The surface that this binder covers on its target, a tail assembly chaperone, is a largely nonpolar patch formed by several helices and edged by loops and charged side chains. The binder is a helical miniprotein of 70 residues. Every structure and binding outcome here is computed, and none is measured in an experiment.

Target sequence: MSNSFTLDDIRDAAEAKYGSTEIVLGDGSVCRLLNPLRLKKEKRDQLMALQKEQGDEESDTEELLAKSLLLVAENQKYAKQLLKELDGDLTMLATVFEMFNSGAQVGEASPSQD

Starting binder, which is the first working design: SEELEEEERRLERRRARGLMEFYFIFVYIISPDAAEELSRYFRENGVTSVRQARRVFKEFMRRLEARLAQ

Predicted complex (target, then binder):
């Protein structure tokens, strides 16, 4: 085996900032949210279209985030289940996206305060 | 009461933060550099509500789209 710096090694390094997020559902199933750079073109195009359609109501924001969750999820069945468990709570849905983007995401030790 | 008002402001900030993180993802797909600009733009505008996040993001996208069309 020659010394190789594989495309997977490069991909792993690039994904460290935005690695996948796993959410354990009520029945023990896992909903995985994928790195946005790994989305297929069709999904990326749909995300772009969604943000242009956002209205001014709180329900419009919830709909935007819910539809976006379905687009970034590895498995839509589990994403739909997650949405049902969140039961339209915009605060919880927003928290999912905050966790998704966190630089201190899954696997990192609790940040030390002071 | 003040305690209820403080809790509502806290919840609103959390919701705004989640929406801003969603907007960051969207822009990152276009360009990581633009996403960094968006992050600075949110901070400069002191965004603390969902309505404000939406308004600030729409203006950011208007500017970004104009720049990309050049």
């Amino acid at each position: 085996m020659s010394n190789s710096f594989t495309l997977d090694d490069i991909r792993d390094a690039a994904e460290a900032k935005y690695g996948s997020t796993e959410i354990v559902l009520g029945d023990g199933s896992v909903c995985r949210l994928l790195n946005p750079l790994r989305l297929k073109k069709e999904k990326r195009d749909q995300l772009m279209a969604l943000q242009k359609e956002q209205g001014d109501e709180e329900s419009d924001t919830e709909e935007l985030l819910a539809k976006s969750l379905l687009l970034v999820a590895e498995n839509q069945k589990y994403a739909k289940q997650l949405l049902k468990e969140l039961d339209g709570d915009l605060t919880m849905l927003a928290t999912v996206f905050e966790m998704f983007n966190s630089g201190a995401q899954v696997g990192e030790a609790s940040p030390s305060q002071d | 009461s003040e305690e209820l008002e403080e809790e509502e402001r806290r919840l609103e900030r959390r919701r705004a933060r989640g929406l801003m993180e969603f907007y960051f993802i969207f822009v990152y797909i276009i360009s990581p550099d633009a996403a960094e600009e968006l992050s600075r733009y949110f901070r400069e505008n002191g965004v603390t509500s969902v309505r404000q996040a939406r308004r600030v993001f729409k203006e950011f996208m208007r500017r970004l789209e104009a720049r990309l069309a050049q």

Is it true that K58N, in the binder's third helix, would impair recognition of the target? No, predicted recognition stays steady. Lys58 only grazes target Gln54, and Asn58 is just as marginal beside target Gln51, so there seems to be little to lose. The working design stays as it is.

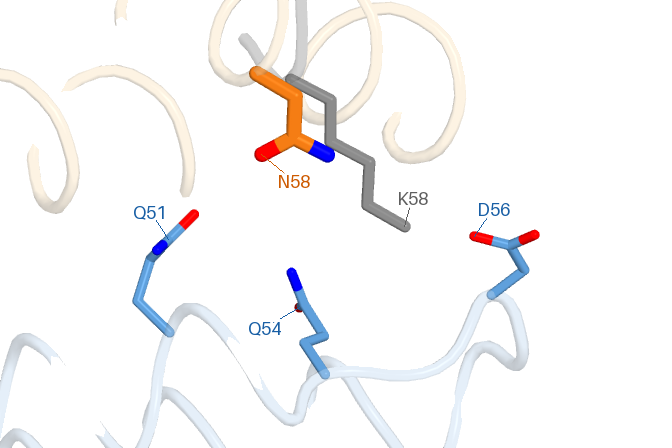
K58N with target Gln51, Gln54 and Asp56, showing the old side chain in gray, the new one in orange and target residues in blue. Here and below, any dashes link polar atoms that lie close in one sampled model; some don't hold up in repeat predictions, and the text doesn't count them.

Is F22T, in the first helix, favourable or unfavourable for binding? It is predicted to be unfavourable and is dropped. Phe22 rests against target Leu64, Leu65, Ser68 and Phe97, whereas the threonine design cannot be placed reliably on the target. A small, polar side chain probably leaves this greasy site unfilled.

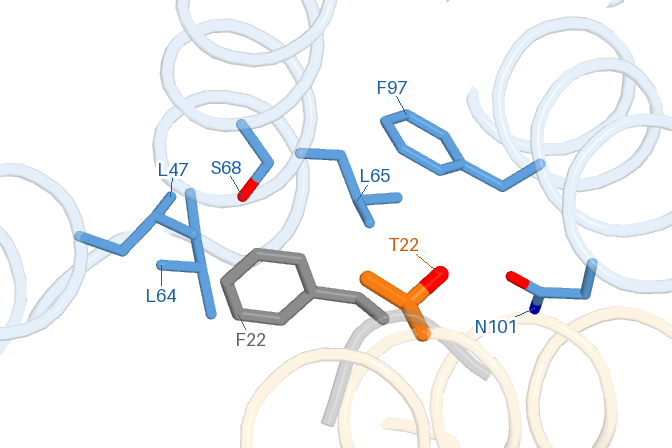
F22T among target Leu47, Leu64, Leu65, Ser68, Phe97 and Asn101.

Would you expect L19S, a turn earlier, to loosen the binder's hold? Yes, the modelled hold loosens, so leucine stays. Leu19 lies against target Thr61, and with serine no dependable binding arrangement emerges. Serine offers less nonpolar surface and is a poorer helix former, and either could matter.

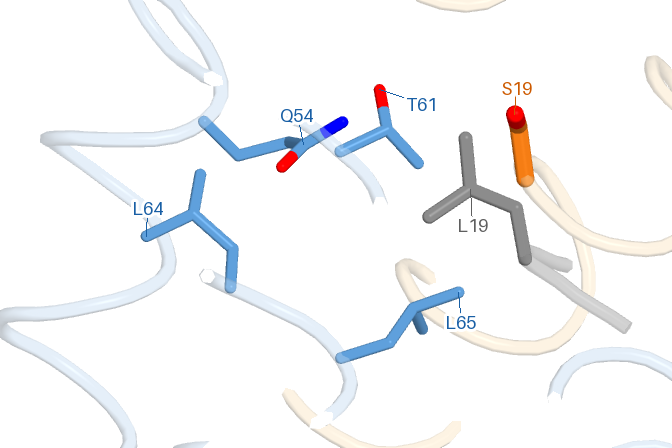
L19S near target Gln54, Thr61, Leu64 and Leu65.

Would L19E, F22Y and I25N together impair recognition? Yes, predicted recognition suffers, and the design is set aside. Alongside the contacts of Leu19 and Phe22, binder Ile25 meets target Pro36, Phe100 and Asn101. Making all three more polar leaves the binder's placement uncertain, plausibly by spoiling the first helix's nonpolar face, though the effects cannot be separated.

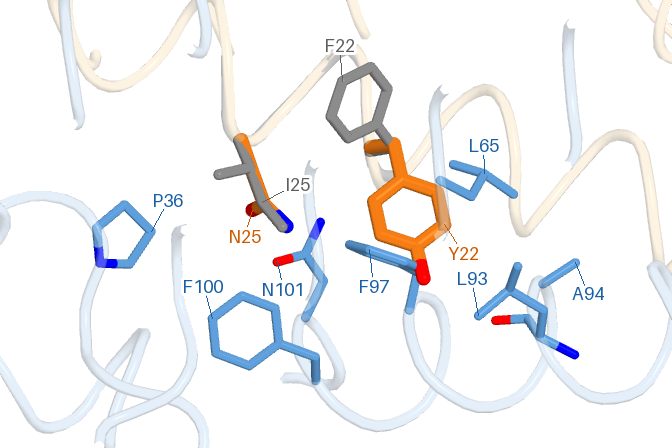
F22Y and I25N, laid onto the earlier design's pose, with target residues including Pro36, Leu65, Phe97 and Phe100.

Does F24L, also in the first helix, count as favourable or unfavourable? It is computed to be favourable and joins the working design. Phe24 brushes target Tyr18 and Asn101, while Leu24 brushes Asn101 and Val106. The binder shifts, bringing its Ile25 against target Phe97 and its Tyr28 against target Pro36, but giving up some contacts, including that of its Leu19 with target Thr61. The benefit may come from this reseating.

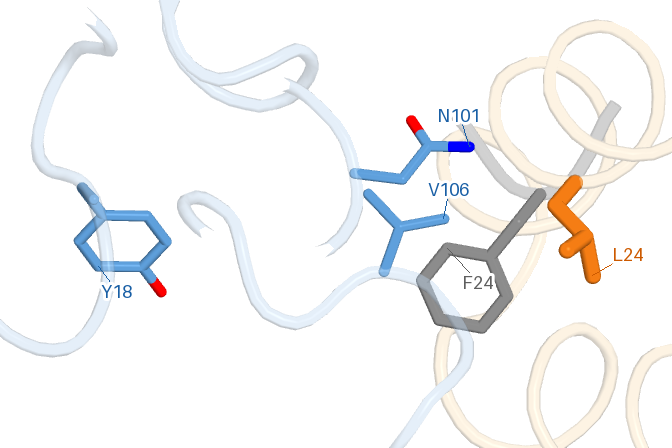
F24L beside target Tyr18, Asn101 and Val106.

Would Y28L, a turn further along, weaken the hold? Yes, the predicted hold weakens, and tyrosine is kept. Tyr28 spans target Pro36, Leu37 and Val106, but leucine reaches only Leu37, and the binder moves. Contacts gained elsewhere apparently cannot replace a flat ring that bridges two stretches of the target.

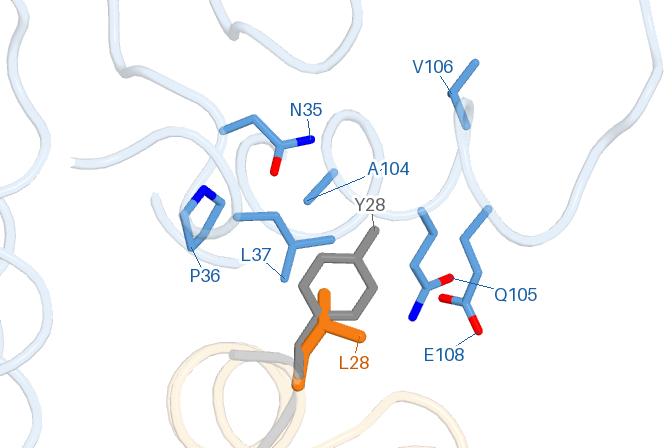
Y28L with target residues including Pro36, Leu37 and Val106.

Suppose R15H and I29F in the first helix accompany R54S in the third: is recognition impaired? It is, by prediction, and none is retained. Arg15 forms a salt bridge with target Glu58, whereas His15 hydrogen-bonds to target Glu58 and Thr91. Phe29 keeps isoleucine's target partners, Pro36 and Arg44, and Ser54 settles against target Asp56, which Arg54 only skims. Binder Arg17 loses its salt bridge to target Glu98 and binder Tyr28 leaves target Pro36, which may outweigh the gains, but no single mutation can be blamed.

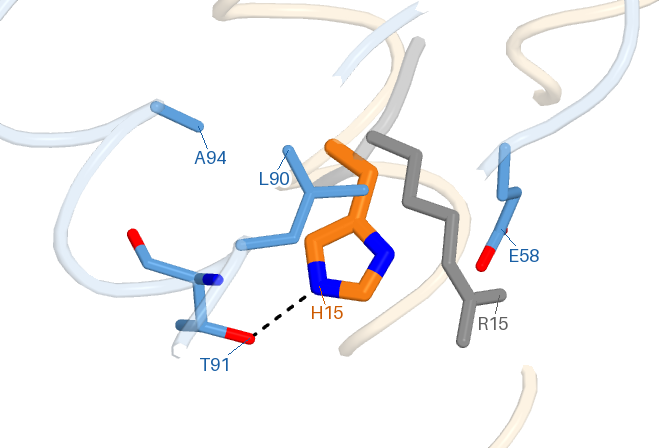
R15H near target Glu58, Leu90, Thr91 and Ala94.

Does L24V help or hinder binding? It hinders predicted binding, so Leu24 remains. Valine keeps a faint contact with target Asn101 but no longer reaches Val106, while binder Arg17 and Glu21 lose packing against target Glu98 and Phe97, respectively. Such light contacts at position 24 do not fully explain why leucine beats both a larger and a smaller residue.

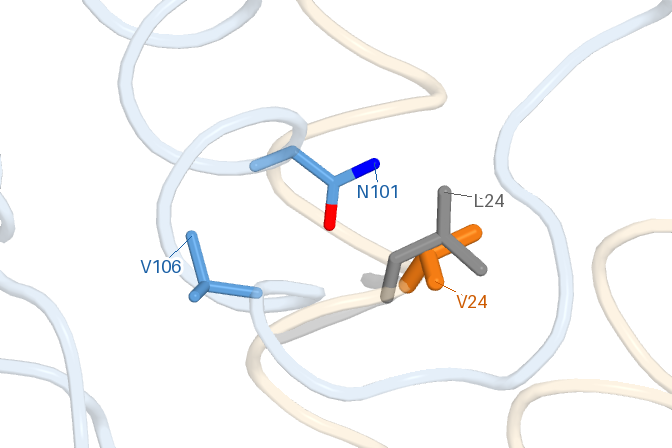
L24V beside target Asn101 and Val106.

Do you expect Y28W to slacken the binder's grip? Yes, the computed grip slackens, and the mutation is discarded. Of tyrosine's three target partners, tryptophan keeps only Leu37, just as leucine does. The larger double ring seems to fit poorly between target Pro36 and Val106, suggesting that shape matters more here than bulk.

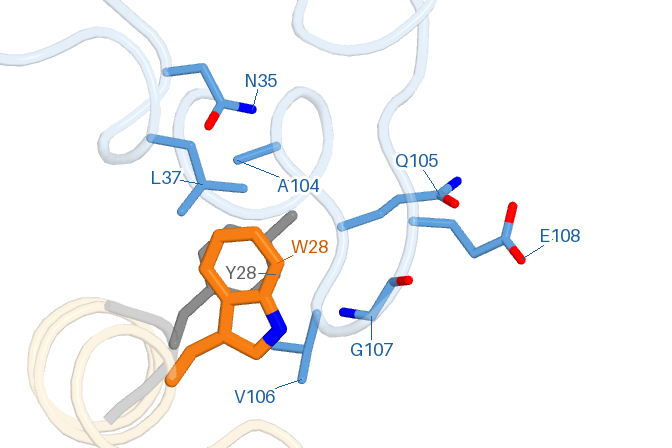
Y28W with target residues including Leu37, Ala104 and Val106.

True or false: would I29Q impair recognition? True, and the predicted loss is large, so isoleucine stays. Ile29 nestles against target Pro36 and Arg44, while the glutamine design finds no convincing position on the target. The proline ring and arginine's hydrocarbon stem probably suit a nonpolar neighbour better than an amide that needs hydrogen bonds.

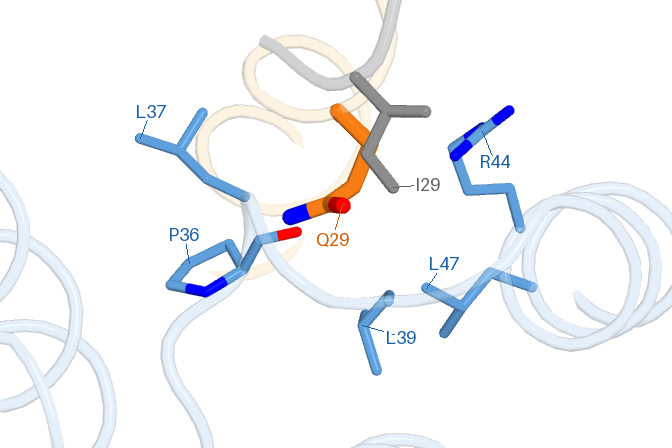
I29Q near target Pro36, Leu37, Leu39, Arg44 and Leu47.

Would you call F22V favourable or unfavourable? It is strongly unfavourable in the prediction and is not kept. In the working design, Phe22 contacts target Gln51, Leu64 and Ser68, and with valine the complex is too uncertain to interpret. Valine resembles threonine without the hydroxyl, so being nonpolar is apparently not enough for so short a side chain.

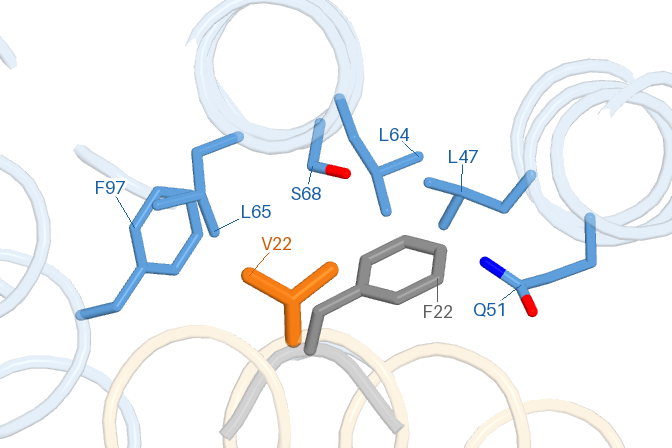
F22V among target residues including Gln51, Leu64 and Ser68.

Should R14T, in the first helix, loosen the hold? No, the predicted hold tightens greatly, and this becomes the working design. Arg14 leans on target Thr91 alone, whereas Thr14 meets both Leu90 and Thr91. Binder Glu36 also gains contact with target Gly107. A compact, uncharged residue may sit more comfortably against this target helix than a long, flexible, charged one.

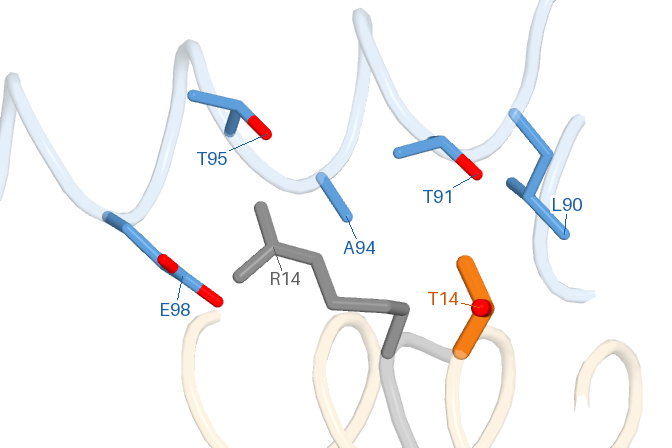
R14T beside target Leu90, Thr91, Ala94, Thr95 and Glu98.

Is it fair to say that K58R would impair recognition? No, modelled recognition is about the same, and lysine remains. Lys58 now has a salt bridge to target Asp56, while arginine makes no lasting contact with the target. That bridge seems to be worth little, as is common where water competes for charged groups.

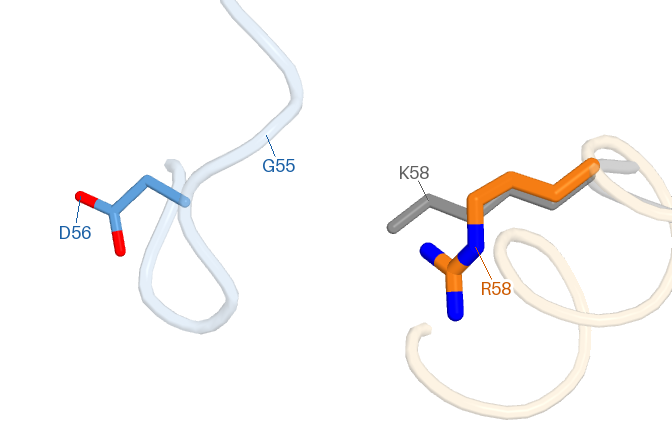
K58R near target Gly55 and Asp56.

Are F22I and F26I in the first helix, with S39R in the second, favourable or unfavourable? Together they are predicted to be favourable, and all enter the working design. Phe22 touches target Leu50, Gln51, Leu64 and Ser68, whereas Ile22 engages Leu65, Ser68 and Phe97. Ile26 keeps phenylalanine's contacts with target Met48 and Gln51 and adds Leu47. Arg39 lies against target Gly107, as serine does, and adds a hydrogen bond to the backbone of target Val106. Better nonpolar fit and a hold on the loop may both contribute, but the credit cannot be divided.

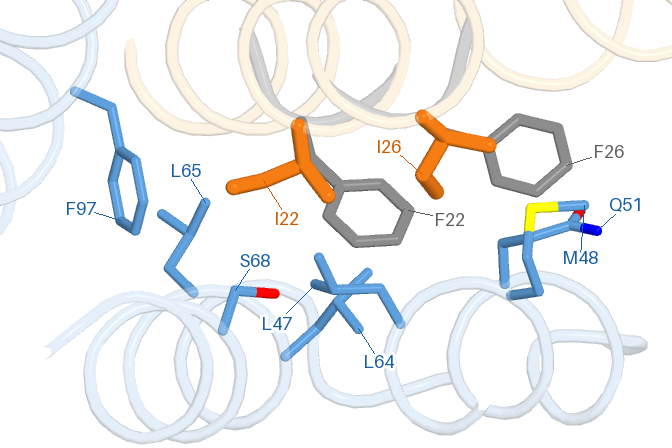
F22I and F26I with target residues including Leu47, Met48, Leu65 and Phe97.

Would G18V, A35L and R54A, one in each helix, loosen the hold? Yes, the computed hold is far looser, and the design is rejected. Gly18 scarcely meets the target, while Val18 presses on target Leu65, Leu93, Ala94 and Phe97. Leu35 contacts target Gln105, where Ala35 only skims Gly107. Ala54 gives up arginine's packing against target Asp56 and its hydrogen bond to the Gly55 backbone, and binder Tyr23 and Arg39 lose hydrogen bonds too. Crowding or the lost polar links could be responsible, since added nonpolar contact does not guarantee a better fit.

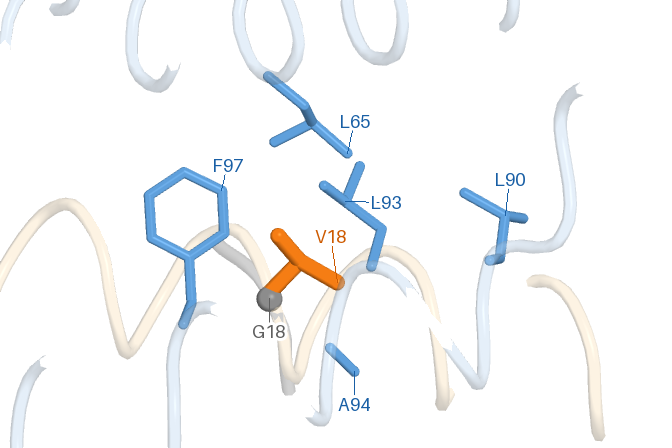
G18V among target Leu65, Leu90, Leu93, Ala94 and Phe97.

Does the claim that T14I impairs recognition hold up? It does not: predicted recognition stays level, and threonine is retained. Both side chains rest on target Leu90 and Thr91. Threonine's hydroxyl therefore looks dispensable, and its advantage over arginine more likely reflects a shorter, branched shape or the absence of charge.

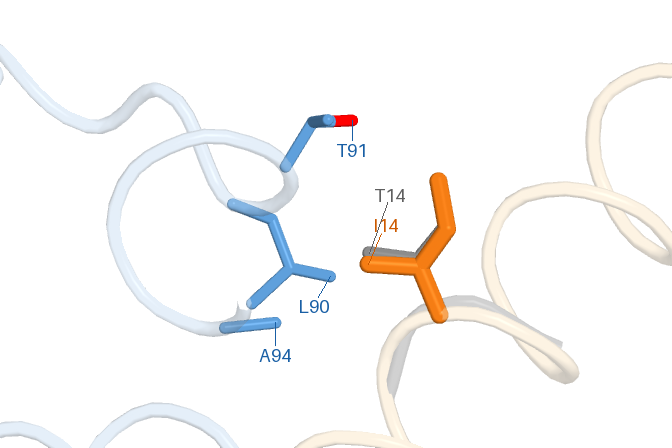
T14I beside target Leu90, Thr91 and Ala94.

Is Y28F favourable or unfavourable for binding? Neither, as it looks neutral in the prediction, so tyrosine stays. Phenylalanine loses the hydrogen bond to the backbone of target Ala104 but still covers target Pro36, Leu37 and Val106. Taken with the leucine and tryptophan designs, this points to the single six-membered ring as the useful feature.

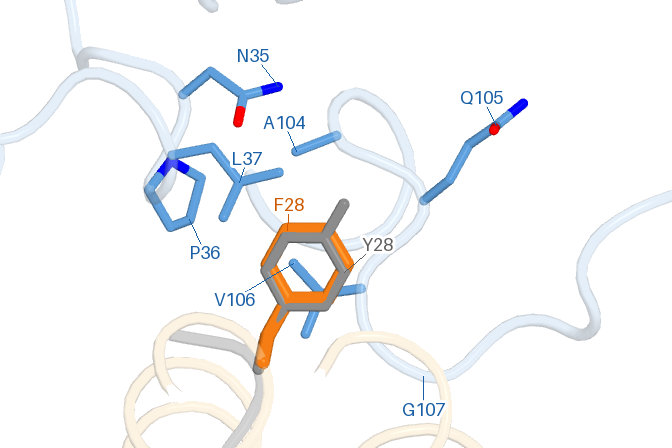
Y28F with target residues including Pro36, Leu37, Ala104 and Val106.

The best design overall carries R14T, F22I, F24L, F26I and S39R. It is predicted to bind far better than the start, with a confidently modelled interface.

Its sequence is: SEELEEEERRLERTRARGLMEIYLIIVYIISPDAAEELRRYFRENGVTSVRQARRVFKEFMRRLEARLAQ

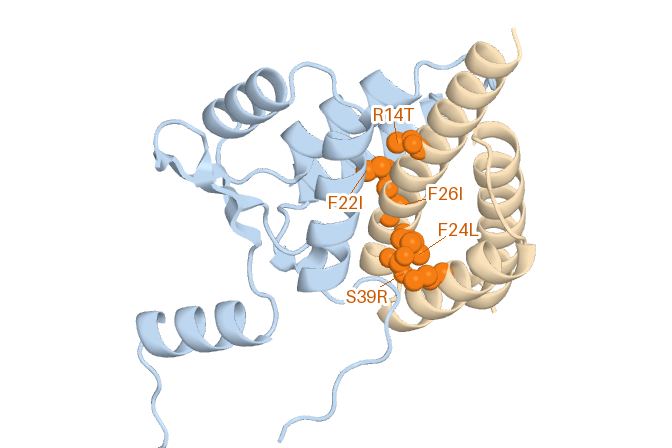
The whole final complex, with the target pale blue, the binder pale orange and the side chains that differ from the start as orange spheres.

The predictions favour a binder whose first helix carries the interface with closely fitted, mostly nonpolar side chains. That means threonine or isoleucine at 14 against target Leu90 and Thr91, leucine at 19 and 24, tyrosine or phenylalanine at 28, and isoleucine at 29 against target Pro36 and Arg44. Position 22 appears to need a nonpolar residue larger than valine, and isoleucine serves there in company with Ile26 and Arg39, while Ile25 completes the face. At the edges, binder Arg39 and Arg54 hydrogen-bond to the backbone of target loops, although neither is tested alone, and position 58 tolerates both substitutions tried. The predictions argue against small or polar residues on the nonpolar face, arginine at 14, valine at 24, leucine or tryptophan at 28, and combinations that add bulk while sacrificing hydrogen bonds at the rim.